Antibody variants against a bacterial rhodanese-like domain

The target is a bacterial rhodanese-like domain protein. Its site combines helices rich in charged residues with neighbouring loops.

Target sequence: MKTIDLAALRAALASSGAAMLLEALPERYFREGHLPGAVHFPHDNVAARAAAVLPDRRARIVVYCASDTCKNSHQAAEELVRLGYEDVAVFVGGKKEWLAAGLPLETEVR

Starting antibody Fv: VH: EVQLVQSGAEVKKPGESLKISCKGSGYTFTSYTIGWVRQMPGKGLEWMGDIFLVLSRITYSEKFKVQVTISADKSISTAYLQWSSLKASDTAMYYCARDPEIFGPDESLFFTYWGQGTLVTVSS VL: DIVMTQTPLSLSVTPGQPASISCRSSQSDPSIDLSGYLHWYLQKPGQSPQLLIYKASNRFSGVPDRFSGSGSGTDFTLKISRVEAEDVGVYYCSQDFGVSITFGQGTKVEIK

Structure prediction before any mutation:
């Protein structure tokens, strides 16, 4: 599984037409705080979720979860690759690494 | 050792305000979630809401969202549950409880430590 | 909110005999597996609740090995292989898959 580090992720998010950033955690953790611009994408029901929010199989996709011990992002990313998504990477350090770097989280309204 | 020590029993009248406390010790208070659980006399457990102390984010049960306020004072490792206007139906035992560390290998909210409970009696 | 239904609501057990408690979710989607979000607590008489099992099958530290959890999807079971007098109390399952945490109604376990 392709991975991306924090520096590369920040560069990717700063470019126009940036990657689709997916958080693979239950909704309550997404609402508590997520990376800016992240889409809620739990690791269950990946096929149905992908059909709803990822229409372009060539899109640049980055998946993350809580920390480097969290397996949800790898599970979601592997299923996306199996479904034919061409450019999928995991941000292994997740929300924990993002916060440790002093970077802000967003909360979703509702 | 990890401890959650709650404020003492309260006897109140309908319409009065109340703020009860839960003080955490023996761990890094701000690295966890504190939840509040109600148990009405002779009844089961009901989750009221919780506070994720890393970000001071509060999640409420829809049932309790307009009835109580959850807050914390990080400087004294204390979480609070408060009512602006008590009702007789608020008579219950109230527990605070702490989850496992939020960024550990467990990404699920379950309560590993519980306070001793605060009995609130509301009667005229 | 996801409703957790426990059966039975009351259980009277001869000391040394097994006991089994079921917990079932109102969630009907067959692709949803609650096992990562299903937990068991015991509330002994006059005490605060205590964690027994987390994530369906993991015993919490200090919990005797006569307690075991199993199940997947929306159906879960807590088993006590040999009930002892100290096991009396009310057993609750809980879930945190949804935004709201919900508990089952509780199962009161007594010694016969």
């Amino acid at each position: 599984m392709k991975t991306i580090d924090l520096a590369a992720l920040r560069a990717a998010l700063a470019s126009s037409g940036a990657a689709m950033l997916l958080e693979a955690l239950p909704e309550r953790y997404f609402r508590e705080g997520h990376l800016p611009g992240a889409v809620h994408f739990p690791h269950d029901n990946v096929a149905a979720r992908a059909a709803a929010v990822l229409p372009d199989r060539r899109a640049r996709i980055v998946v993350y979860c809580a920390s480097d011990t969290c397996k949800n992002s790898h599970q979601a990313a592997e299923e996306l690759v199996r479904l034919g998504y061409e450019d999928v990477a995991v941000f292994v350090g997740g929300k924990k690494e993002w916060l440790a770097a002093g970077l802000p989280l967003e909360t979703e309204v509702r | 050792e990890v401890q959650l020590v709650q404020s003492g029993a309260e006897v109140k009248k309908p319409g009065e305000s109340l703020k009860i406390s839960c003080k955490g010790s023996g761990y890094t208070f701000t690295s966890y979630t504190i939840g509040w659980v109600r148990q009405m006399p002779g009844k089961g457990l009901e989750w009221m809401g919780d506070i994720f102390l890393v970000l001071s984010r509060i999640t409420y049960s829809e049932k309790f969202k307009v009835q109580v306020t959850i807050s914390a004072d990080k400087s004294i490792s204390t979480a609070y549950l408060q009512w602006s206007s008590l009702k007789a139906s608020d008579t219950a035992m109230y527990y605070c409880a702490r989850d496992p560390e939020i960024f550990g290998p467990d990404e699920s909210l379950f309560f590993t430590y519980w306070g001793q409970g605060t009995l609130v009696t509301v009667s005229s | 909110d996801i409703v957790m239904t426990q059966t039975p609501l009351s259980l009277s057990v001869t000391p040394g005999q097994p006991a089994s408690i079921s917990c079932r979710s109102s969630q009907s989607d067959p692709s949803i597996d609650l096992s990562g979000y299903l937990h068991w607590y015991l509330q002994k008489p006059g005490q605060s609740p205590q964690l027994l099992i987390y994530k369906a099958s993991n015993r919490f530290s200090g919990v005797p090995d006569r307690f075991s959890g199993s199940g997947s999807g929306t159906d879960f079971t807590l088993k006590i292989s040999r009930v002892e007098a100290e096991d009396v109390g009310v057993y609750y399952c809980s879930q945190d898959f949804g935004v709201s945490i919900t508990f089952g109604q509780g199962t009161k376990v007594e010694i016969k």

HC and LC mark the antibody's heavy and light chains, and residues without either label belong to the target. Numbering is sequential along each chain. Every structure and outcome here is computed rather than measured. Each round makes one change to the parent, the best design so far, and only improvements are carried forward.

Problem 1. HC Glu107 rests against Leu25, Ala66 and Cys70. Evaluate the effect of HC Glu107 to Tyr on affinity.

Solution. No discernible effect is predicted. Tyrosine keeps only the Leu25 contact, while HC Phe103 picks up Ala66 and HC Arg57 leaves Glu32. The negative charge appears dispensable.

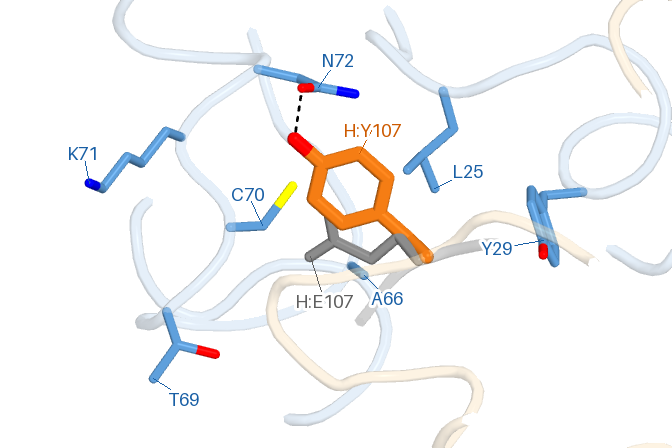
HC Glu107 to Tyr near Leu25, Ala66 and Cys70, with the old side chain gray, the new one orange and target residues blue. Dashes in these pictures mark polar contacts in a single prediction; a bond that most other predictions lack is treated as absent in the text.

Problem 2. HC Leu109 hydrogen-bonds to Tyr29 through its backbone. Does HC Leu109 to Tyr hurt binding?

Solution. Yes, predicted binding suffers. The antibody can no longer be placed reliably, perhaps because the larger ring crowds this part of CDR-H3.

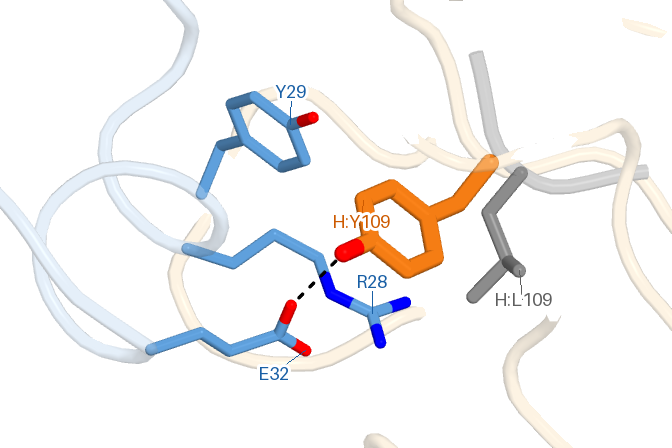
HC Leu109 to Tyr, with Arg28, Tyr29 and Glu32.

Problem 3. HC Ser108 grazes Tyr29. Is HC Ser108 to Asp favourable for binding?

Solution. No, it is predicted to be unfavourable. No dependable arrangement emerges, though burying a charge beside Tyr29 could be costly.

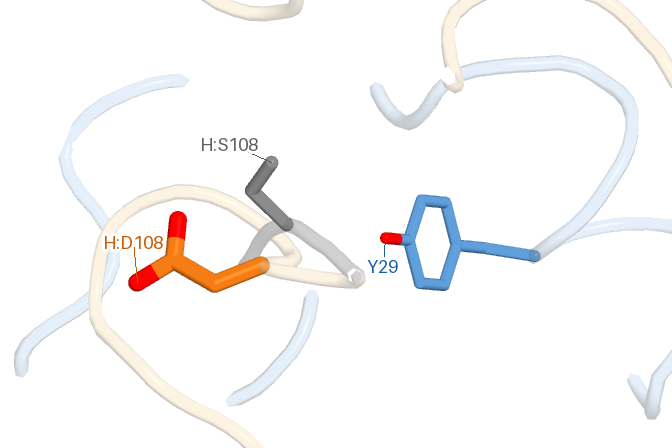
HC Ser108 to Asp beside Tyr29.

Problem 4. LC Asp96 lightly touches Tyr29. How does LC Asp96 to Tyr affect affinity?

Solution. Predicted affinity decreases. The modelled complex is too uncertain to show why, but added bulk is one possibility.

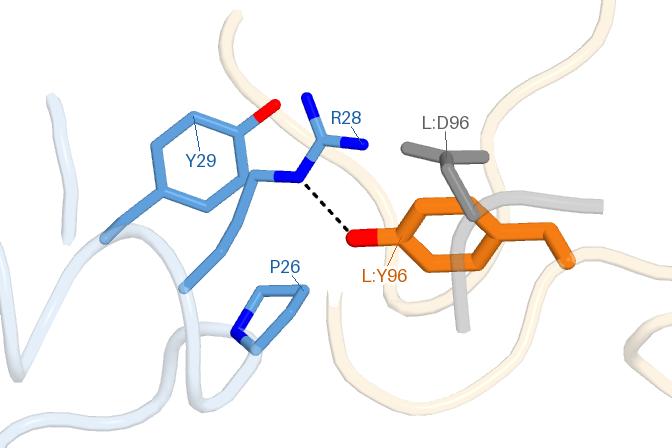
LC Asp96 to Tyr, with Pro26, Arg28 and Tyr29.

Problem 5. LC Ile101 just reaches Arg28. Does LC Ile101 to Tyr weaken binding?

Solution. No, the prediction is essentially neutral. Tyrosine finds no lasting partner, suggesting a peripheral position, although LC Val99 gains a backbone hydrogen bond to Arg28.

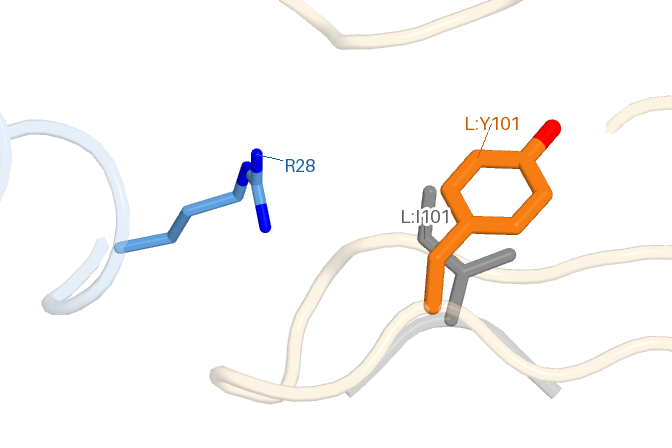
LC Ile101 to Tyr near Arg28.

Problem 6. HC Thr33, in CDR-H1, has no consistent target contact. Is HC Thr33 to Tyr a favourable change?

Solution. Yes, predicted binding improves, and this variant becomes the parent. Tyrosine lies against Glu32 and hydrogen-bonds to it, probably because it spans a gap that threonine cannot. HC Arg57 loses its Glu32 contact, and LC Ser31 meets Asn45.

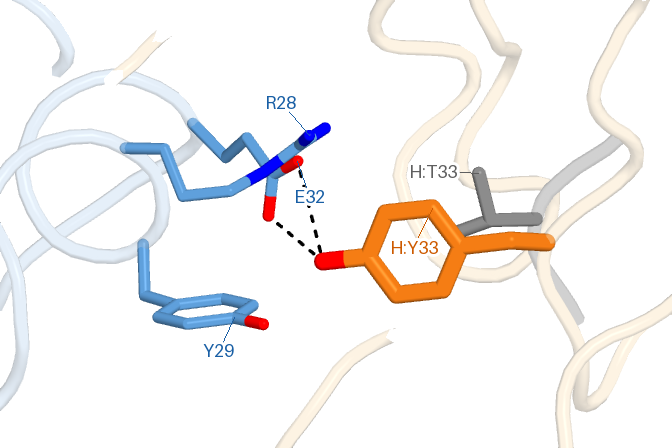
HC Thr33 to Tyr, with Arg28, Tyr29 and Glu32.

Problem 7. LC Val99 sits against Glu27. Evaluate the effect of LC Val99 to Gln.

Solution. Computed affinity is about the same. Glutamine only brushes Glu27, Arg28 and Arg31, so valine's packing seems to contribute little.

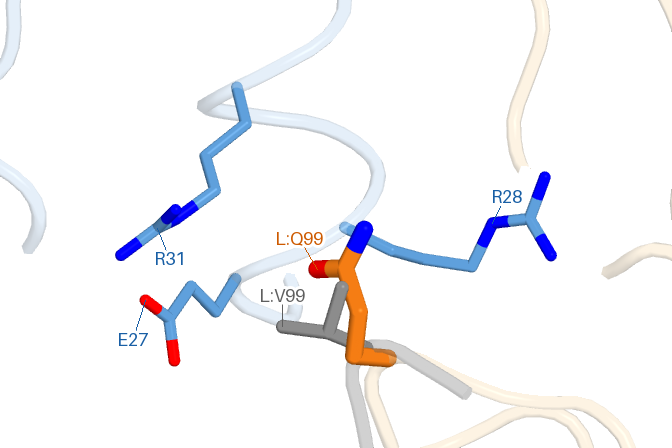
LC Val99 to Gln, with Glu27, Arg28 and Arg31.

Problem 8. In the current parent, HC Glu107 contacts Cys70. Does HC Glu107 to Leu harm binding?

Solution. No, it is modelled as neutral. Leucine touches Leu25 and Cys70, and the backbone bond to Tyr29 passes from HC Leu109 to HC Ser108. Light-chain contacts with Asn45 and Tyr29 are lost. Like the tyrosine variant, this suggests a tolerant position.

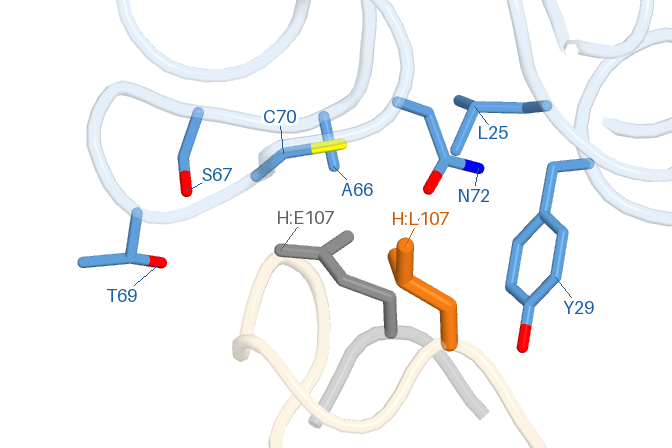
HC Glu107 to Leu, with Leu25, Tyr29 and Cys70.

Problem 9. HC Phe52, in CDR-H2, skims Glu32. Is HC Phe52 to Asn favourable?

Solution. Yes, the predicted gain is large, and this becomes the parent. Asparagine fits against Glu32 and hydrogen-bonds to it; its amide likely suits a carboxylate better than a nonpolar ring does. HC Leu55 also reaches Glu32, and HC Glu107 meets Asn72. Tyr29 now bonds to the HC Ser108 backbone instead of HC Leu109 and LC Asp96.

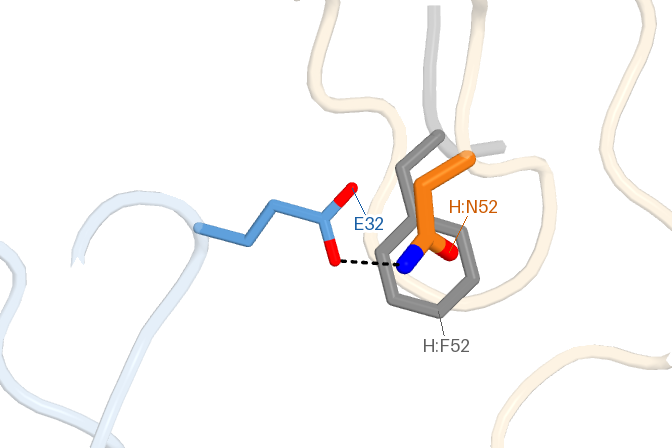
HC Phe52 to Asn beside Glu32.

Problem 10. LC Phe97 makes glancing contact with Asp44. What does LC Phe97 to Tyr do to affinity?

Solution. Predicted affinity hardly moves. The added hydroxyl hydrogen-bonds to Asp44, but may merely replace bonds to water.

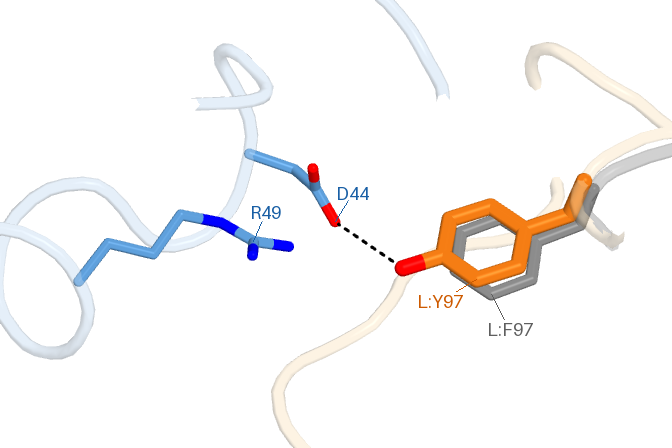
LC Phe97 to Tyr, with Asp44 and Arg49.

Problem 11. HC Phe103, in CDR-H3, nestles against Ala66, Lys95, Lys96 and Leu99, with a backbone hydrogen bond to Ser67. Does HC Phe103 to Ile hurt binding?

Solution. Yes, predicted binding suffers severely. Isoleucine only grazes Lys96, the antibody shifts, and HC Tyr33 and HC Asn52 lose some packing. Hydrophobicity alone seems insufficient without the ring's reach and shape.

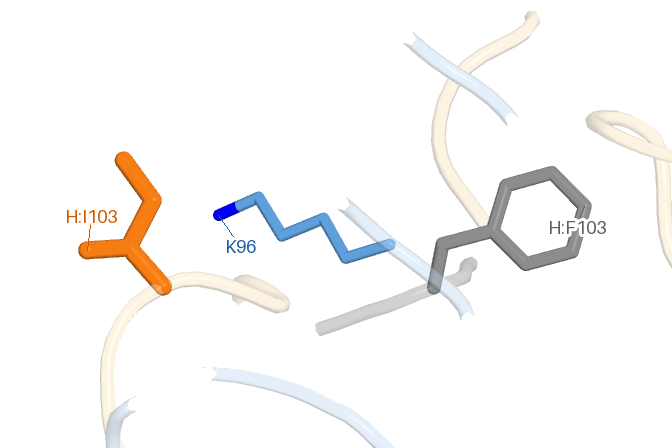
HC Phe103 to Ile near Lys96, with the old binder overlaid on the new pose.

Problem 12. HC Gly104 lightly contacts Ala66 and Thr69. Is HC Gly104 to Met favourable?

Solution. No, the prediction is unfavourable. Methionine finds no stable contact, and HC Glu107 trades Asn72 for Ala66. The loop may need glycine's flexibility or small size.

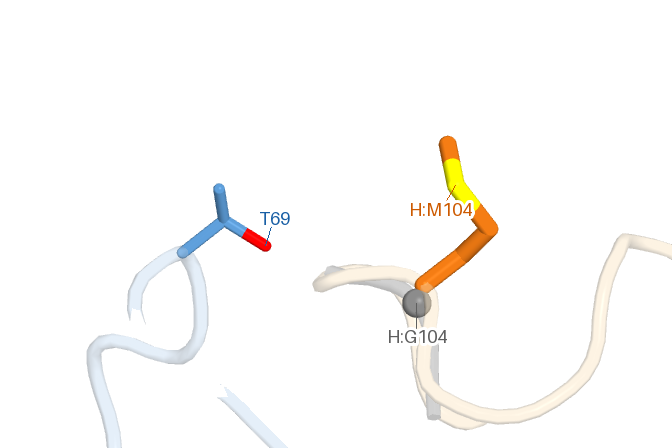
HC Gly104 to Met near Thr69.

Problem 13. The parent's HC Phe103 lies against Ala66, Lys95, Lys96 and Leu99. Evaluate HC Phe103 to Asn.

Solution. Predicted affinity falls sharply. Asparagine retains Ala66 and the backbone bond to Ser67 but loses both lysines and Leu99. This suggests that covering leucine and the lysines' hydrocarbon stems matters.

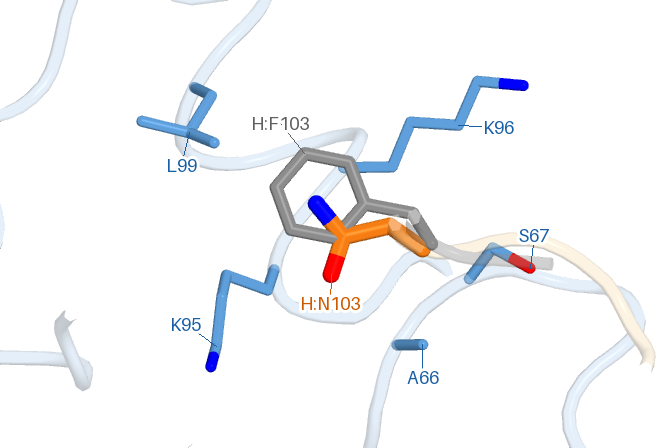
HC Phe103 to Asn, with Ala66, Ser67, Lys95, Lys96 and Leu99.

Problem 14. The partners of HC Phe103 include positively charged Lys95 and Lys96. Does HC Phe103 to Glu weaken binding?

Solution. Yes, modelled binding suffers, though less than with isoleucine or asparagine. Glutamate scarcely reaches Lys96, and the ring's packing is gone. Attraction to the lysines might soften the loss, but no salt bridge appears.

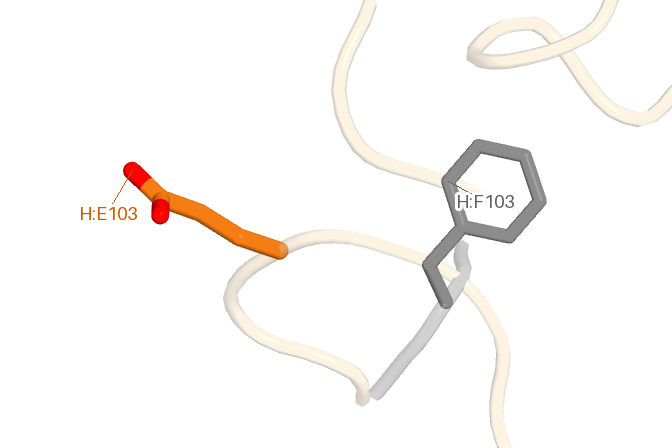
HC Phe103 to Glu, with the old binder overlaid on the new pose.

Problem 15. HC Asp99, in CDR-H3, makes no sustained target contact. Is HC Asp99 to Gly favourable?

Solution. Yes, predicted binding improves, and the change is kept. Glycine has no steady partner either. Elsewhere, LC Gly98 gains a backbone-to-backbone hydrogen bond with Arg28, while HC Asp50 comes near the like-charged Glu32. The benefit is probably indirect, and the contacts do not settle its cause.

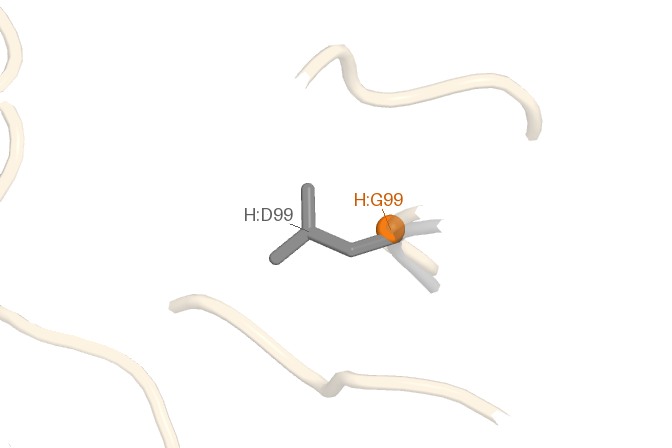
Close-up of HC Asp99 to Gly.

The best design combines HC Thr33 to Tyr, HC Phe52 to Asn and HC Asp99 to Gly. It is predicted to bind far better than the start, with a confidently modelled interface.

Final sequence: VH: EVQLVQSGAEVKKPGESLKISCKGSGYTFTSYYIGWVRQMPGKGLEWMGDINLVLSRITYSEKFKVQVTISADKSISTAYLQWSSLKASDTAMYYCARGPEIFGPDESLFFTYWGQGTLVTVSS VL: DIVMTQTPLSLSVTPGQPASISCRSSQSDPSIDLSGYLHWYLQKPGQSPQLLIYKASNRFSGVPDRFSGSGSGTDFTLKISRVEAEDVGVYYCSQDFGVSITFGQGTKVEIK

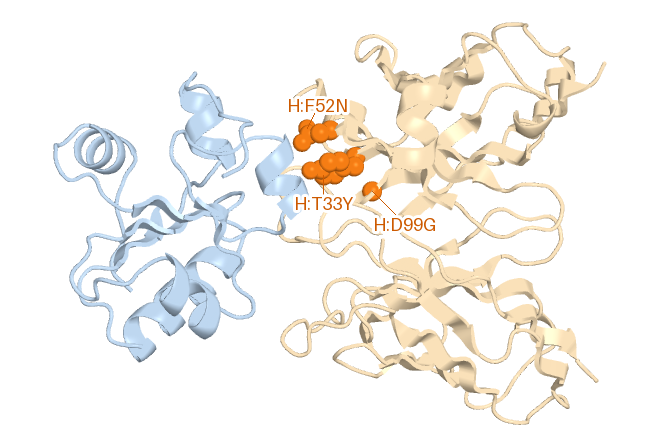
The final complex, with the target pale blue, the binder pale orange and side chains that differ from the start as orange spheres.

The predictions favour an aromatic ring at HC 103, where phenylalanine covers Ala66, Lys95, Lys96 and Leu99. They also favour neutral hydrogen-bond donors around Glu32, supplied by HC Tyr33 and HC Asn52, and glycine at HC 99 and HC 104. Arg28 is held by a salt bridge from HC Asp50, a position not varied here, and by backbone bonds from CDR-L3.

HC 107 and LC 97, 99 and 101 tolerate the changes tried without predicted gain, even when a hydrogen bond is added. The models argue against removing the HC Phe103 ring, enlarging HC Gly104, or placing tyrosine at HC 109 or LC 96, or aspartate at HC 108, all three of which border Tyr29.